Client: A tyrosine sits among leucines, isoleucines and charged residues on the helices of my target, a plasmid stabilization system protein from Alteromonadaceae. I have an antibody Fv designed against that face.

Target: MPVYRLTNAADEDLEKIIRYGIRHFGESSAIEFYEGLLSVLNAITNSPDQYPFAFTAHEKFQKAVYESYAVFFVQKPEYIEITRVLRKENYNQLLD

Starting Fv: VH: EVQLQESGTELVKPGASVKISCKASGYIFTFYQMHWVKQRPEQGLEWIGYIKPVFGRPKYNEKFKVKATLTADQSSSTAYMQLNSLTSEDSAVYFCKRQMFYLFEFGYWGQGTTLTVSS VL: DIELTQSPSSLSASLGGKVTITCKASQDAEDDVGWYQHKPGKGPRLLIHYTDNHQPGIPSRFRGSGSGRDYSFSISNLEGGDIATYYCLQDRKPTTFGGGTKLEIK

Consultant: Every structure and binding outcome here comes from a prediction model, with nothing measured. Numbering runs sequentially along each chain rather than by an antibody scheme. Each mutant is built on and compared with the incumbent, the best design so far.

Client: What happens with heavy-chain F31K and light-chain D31S?

Consultant: They bring a predicted loss. Heavy-chain F31, in CDR-H1, rests against target E35 and L38, while light-chain D31 has no stable contact. The mutant cannot be placed reliably, so its contacts are unknown. Lysine may suit the nonpolar L38 poorly, but either mutation could be responsible.

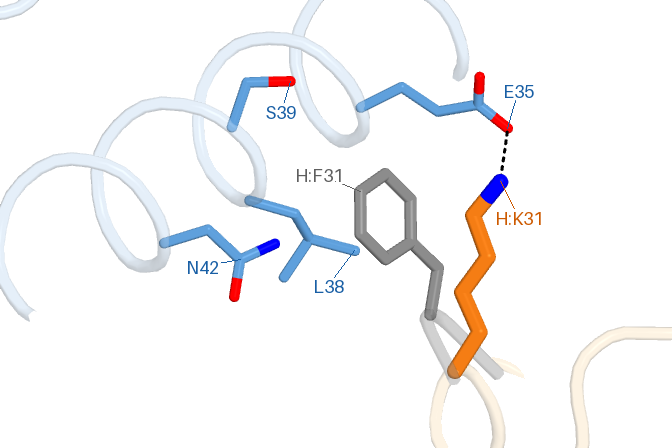
Heavy-chain F31K near target E35, L38 and N42, with the old side chain gray, the new one orange and target residues blue. Here and below, any dashes link polar atoms that lie close in one sampled model; the discussion ignores those that don't recur across predictions.

Client: And heavy-chain Y32S with L103E?

Consultant: Another predicted loss. In the incumbent, heavy-chain Y32 hydrogen-bonds to target E35, and L103 in CDR-H3 leans on target R19. The mutant's position is uncertain. Serine may be too short to reach E35, and the added glutamate may be repelled by target E15 and E27.

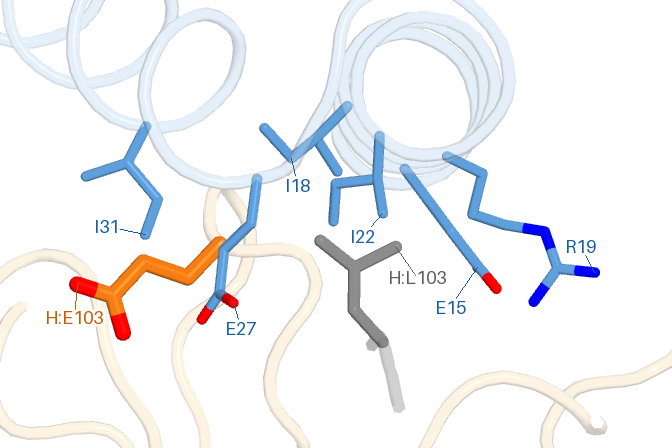
Heavy-chain L103E, laid onto the incumbent's pose, near target E15, R19 and E27.

Client: What about heavy-chain F55M and M100F with light-chain E30S?

Consultant: Predicted binding is essentially unchanged. Heavy-chain F55, in CDR-H2, covers target Y4, R5 and L6, whereas methionine only grazes the last two. Heavy-chain F100 keeps the methionine's contacts with target I18 and I31 and adds Y34. Light-chain position 30 stays unengaged. Better packing in one place may offset poorer packing in another.

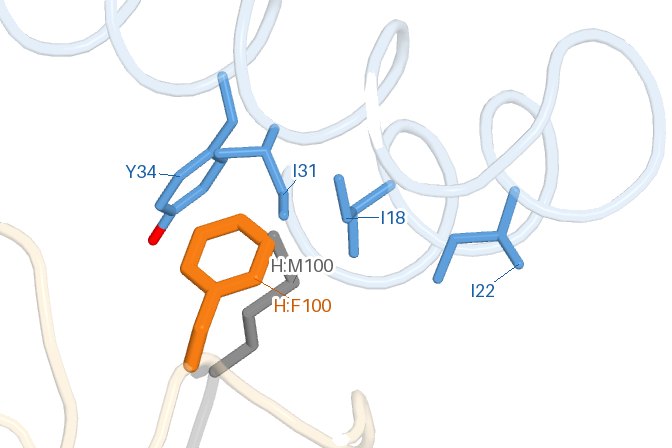
Heavy-chain M100F beside target I18, I31 and Y34.

Client: Suppose I make heavy-chain L103D and F104W.

Consultant: The result is a predicted loss. The leucine that meets target R19 is gone, and the tryptophan enlarges a residue with no lasting contact. No dependable pose emerges. An acid at heavy-chain 103 again looks suspect, although the extra bulk could also matter.

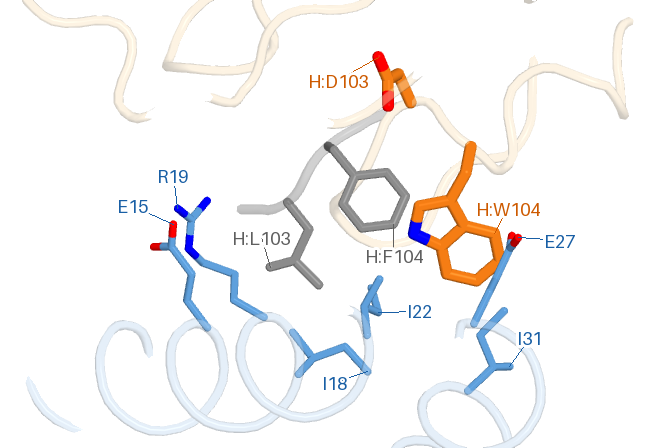
Heavy-chain L103D and F104W, overlaid on the incumbent's pose, near target E15, R19 and E27.

Client: How do heavy-chain I28K and F31Y fare with light-chain D91N?

Consultant: They give a predicted gain, and this mutant becomes the incumbent. Heavy-chain Y31 retains the contacts with target E35 and L38, hydrogen-bonds to N42, and bonds through its backbone to Y34. Heavy-chain position 28 remains free, and light-chain N91 now brushes target R19. Adding a hydroxyl while keeping the ring is a plausible benefit, though its share cannot be separated out.

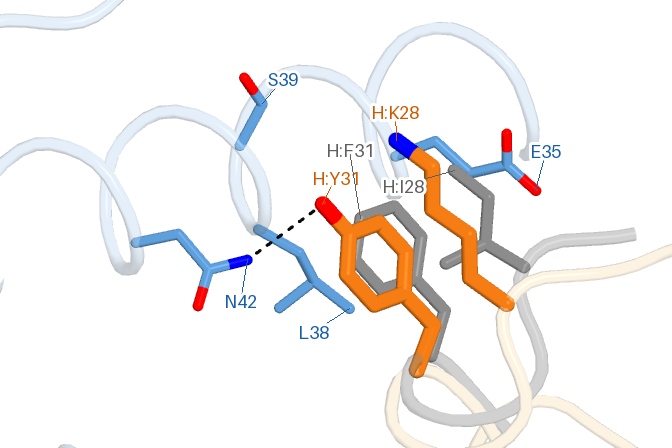
Heavy-chain F31Y and I28K, with target E35, L38 and N42.

Client: What follows from heavy-chain Y32L and M100I?

Consultant: The model predicts a loss. Heavy-chain Y32 lies against target Y34 and E35, hydrogen-bonding to the latter, and M100 contacts target I18, I31 and Y34. The mutant has no trustworthy placement. Leucine cannot make that hydrogen bond, and branched isoleucine may fit less easily than flexible methionine.

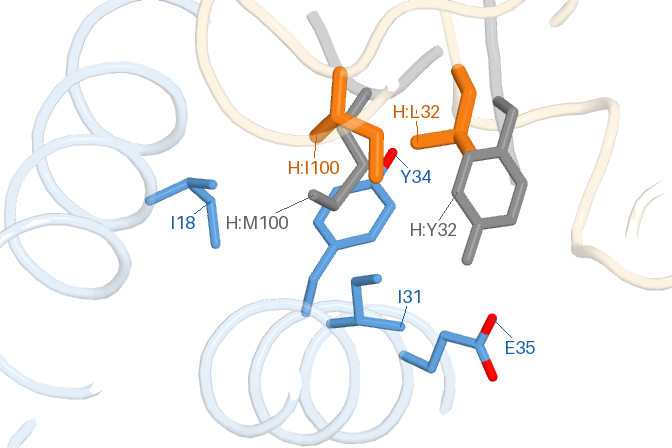
Heavy-chain M100I and Y32L, superposed on the incumbent's pose, beside target I18, I31, Y34 and E35.

Client: And heavy-chain Y31N, F55W and M100L?

Consultant: Neither gain nor loss is predicted. Heavy-chain N31 keeps target L38 and the backbone bond to Y34, but drops E35 and N42. Heavy-chain W55 holds target R5 without Y4, and L100 holds Y34 without I18 or I31. Heavy-chain Y32 also stops resting on E35. The thinner contacts do not explain the level result.

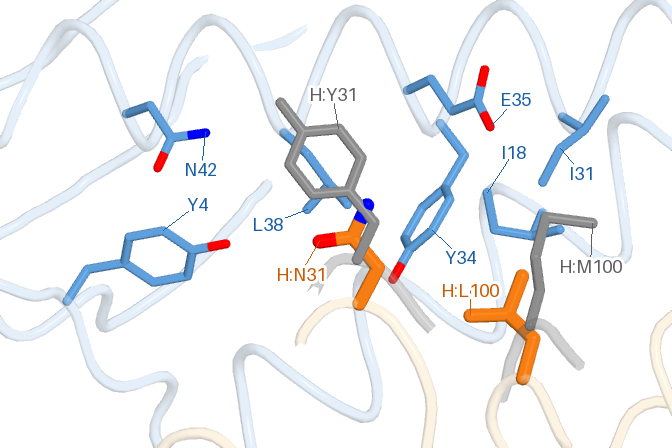
Heavy-chain Y31N and M100L, with target I18, I31, Y34, L38 and N42.

Client: What does heavy-chain M100F do alongside F106V?

Consultant: The pair yields a large predicted gain and takes over as incumbent. Heavy-chain F100 adds target I22 and A30 to I18, I31 and Y34, a nonpolar patch suited to a broad ring. Heavy-chain V106 gives up the old phenylalanine's contacts with target I22 and E27. The pose shifts: heavy-chain Q33 and Y50 hydrogen-bond to target E15, and K52 forms a salt bridge with it. Meanwhile heavy-chain Y31 loses its bonds to Y34 and N42, and Y32 leaves Y34.

M100F made no net difference in its earlier company. Shrinking position 106 may let the ring settle in, but neither mutation appears alone.

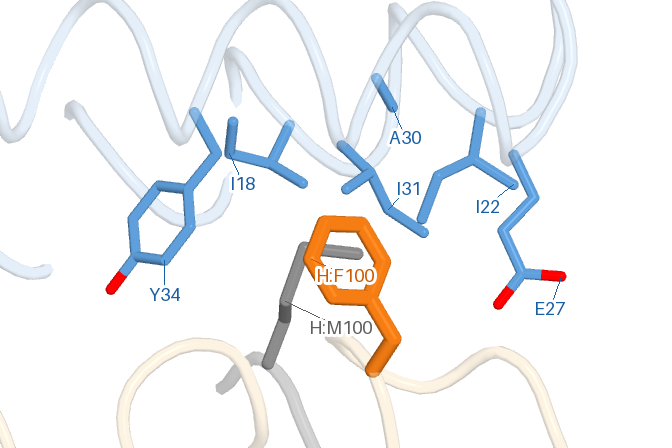
Heavy-chain M100F among target I18, I22, A30, I31 and Y34.

Client: Now consider heavy-chain K52L, F100L and E105P.

Consultant: That means a large predicted loss. Heavy-chain K52 bridges target D11 and E15, while leucine merely skims Y34. Heavy-chain L100 retains only Y34 from the ring's patch. P105 removes a charge sitting unfavorably near target E27, and hardly contacts it. The pose moves again, restoring hydrogen bonds from heavy-chain Y31 and Y32 but breaking those to E15 and pulling heavy-chain V54 off target L38. Losing both salt bridges and packing probably outweighs any relief from repulsion.

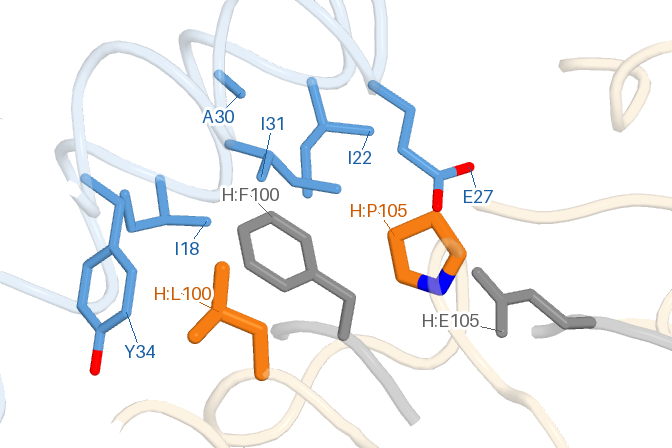
Heavy-chain F100L and E105P, with target I18, I22, E27, I31 and Y34.

Client: What about heavy-chain Y32K with L103S?

Consultant: A gain is predicted, making this the incumbent. Heavy-chain K32 lies against target I31, which the tyrosine only brushed. Heavy-chain L103 by now rests on target E27; serine keeps that contact, adds a hydrogen bond and meets I22. A small hydroxyl can partner a carboxylate that an acid would repel. Heavy-chain F55 gains target Y34 and K59 gains E15, while Q33 loses its E15 bond and F101 leaves L14. Either mutation may contribute.

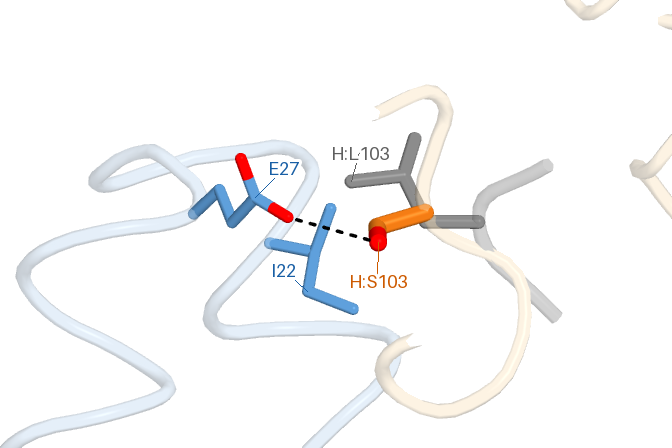
Heavy-chain L103S beside target I22 and E27.

Client: And heavy-chain K32Y with E105P?

Consultant: This comes out as a predicted loss. The restored tyrosine scarcely reaches target I31, and proline again replaces the charge near E27. Heavy-chain K59 loses its salt bridge to target D11 and its E15 contact, although Y31 gains a bond to E35 and F101 regains L14. Lysine may fit better here, or proline may distort CDR-H3.

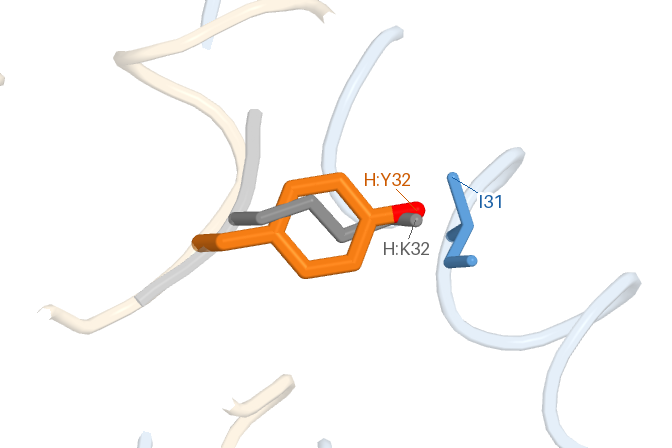
Heavy-chain K32Y next to target I31.

Client: How about heavy-chain Q33E and light-chain D32E?

Consultant: The prediction stays level. Light-chain E32, in CDR-L1, extends the salt bridging from target R23 to R19, and light-chain E30 also reaches R19, though light-chain R92 now crowds that positive charge. Heavy-chain position 33 trades a glancing Y34 contact for an acid near target E15. Heavy-chain Y50 and K59 lose E15, and F55 loses Y34. Attraction and repulsion may cancel.

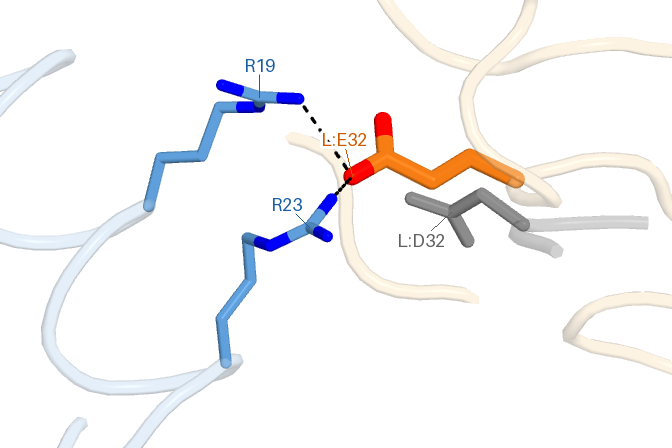
Light-chain D32E with target R19 and R23.

Client: What do heavy-chain R57K and light-chain N53K change?

Consultant: Predicted binding holds steady. Heavy-chain K57 preserves the arginine's hydrogen bonds to target N8 and the L6 backbone. It still touches D11, but loses that salt bridge and the packing against L6. Light-chain position 53 has no firm contact either way. The lost interactions seem dispensable here.

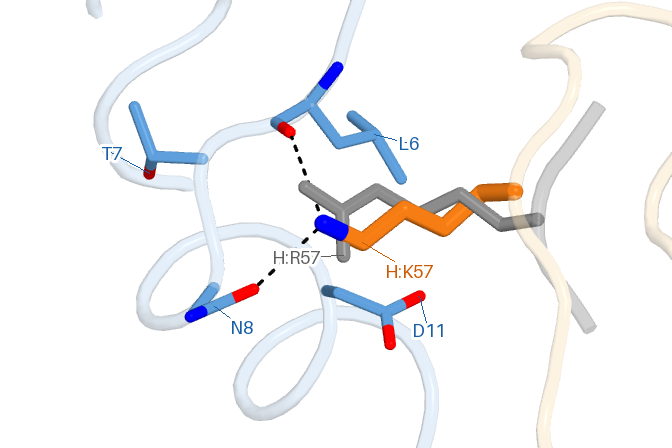
Heavy-chain R57K with target L6, T7, N8 and D11.

Client: And heavy-chain R57K with light-chain R92Y?

Consultant: Again, no appreciable change is predicted. The lysine behaves as before. Light-chain R92, in CDR-L3, only grazes target R19, whereas Y92 hydrogen-bonds to it through its own backbone, with no evident net benefit.

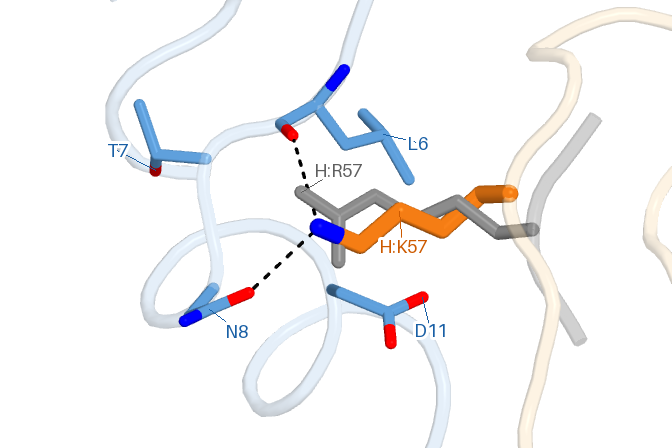
Heavy-chain R57K beside target L6, N8 and D11.

Client: What if I make light-chain E30D and D32E?

Consultant: It is a predicted tie. Both positions form salt bridges with target R23 before and after, suggesting that this flexible arginine accepts either length of acid.

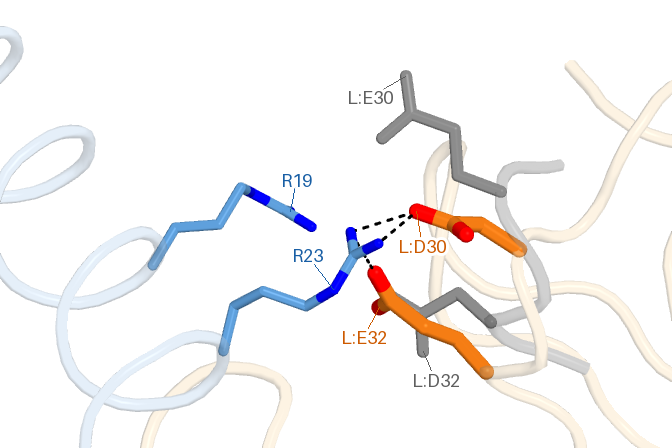
Light-chain D32E and E30D near target R19 and R23.

Client: What about heavy-chain K32Y and K52L with light-chain R92Y?

Consultant: The predicted loss is large. Heavy-chain Y32 makes only faint contact with target I31 and E35, and L52 exchanges the D11 and E15 salt bridges for a brush with Y34. Heavy-chain R57 stops resting on D11, while K59 switches from packing against E15 to a salt bridge. Light-chain Y92 repeats its backbone bond to R19, previously tolerated. Both large losses include K52L, implicating those lost bridges, though other mutations always accompany it.

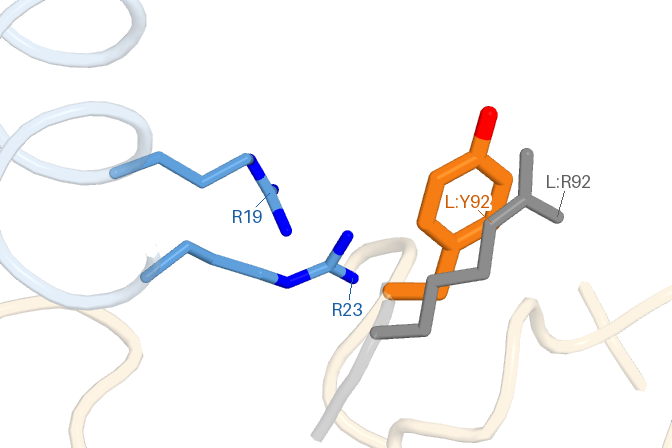
Light-chain R92Y near target R19 and R23.

Client: Which design comes out best overall?

Consultant: The incumbent established by Y32K and L103S, with a large predicted gain over the start and a confidently modelled interface. It carries heavy-chain I28K, F31Y, Y32K, M100F, L103S and F106V, plus light-chain D91N.

Final Fv: VH: EVQLQESGTELVKPGASVKISCKASGYKFTYKQMHWVKQRPEQGLEWIGYIKPVFGRPKYNEKFKVKATLTADQSSSTAYMQLNSLTSEDSAVYFCKRQFFYSFEVGYWGQGTTLTVSS VL: DIELTQSPSSLSASLGGKVTITCKASQDAEDDVGWYQHKPGKGPRLLIHYTDNHQPGIPSRFRGSGSGRDYSFSISNLEGGDIATYYCLQNRKPTTFGGGTKLEIK

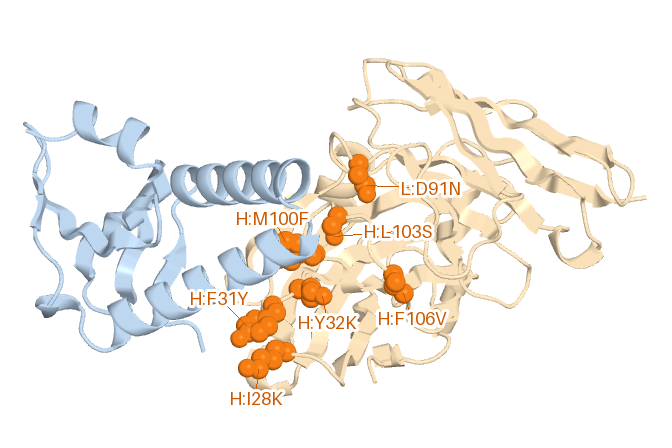
The whole final complex, with the target pale blue, the binder pale orange and side chains differing from the start as orange spheres.

Client: So what does this target want from a binder?

Consultant: The predictions favor aromatic rings on its nonpolar surfaces, with complementary charges alongside. Heavy-chain F100, paired with the small V106, covers target I18, I22, A30, I31 and Y34, while heavy-chain F101 also meets I18 and Y34. Heavy-chain F55 spans target Y4, L6, L14, Y34, L38 and L41, and heavy-chain Y31 rests on E35 and L38.

Target D11 and E15 call for positive side chains, especially heavy-chain K52, supported by K59 and either arginine or lysine at 57, with Y50 hydrogen-bonding to E15. The favored design also sets heavy-chain K32 against target I31 and the small, polar S103 against E27. Target R23 takes either acid at light-chain 30 and 32.

Since these mutations come in groups, the cautions are inferences. The predictions argue against leucine at heavy-chain 52, acids at 103, proline at 105, and giving up the ring at 100 once it fills its patch.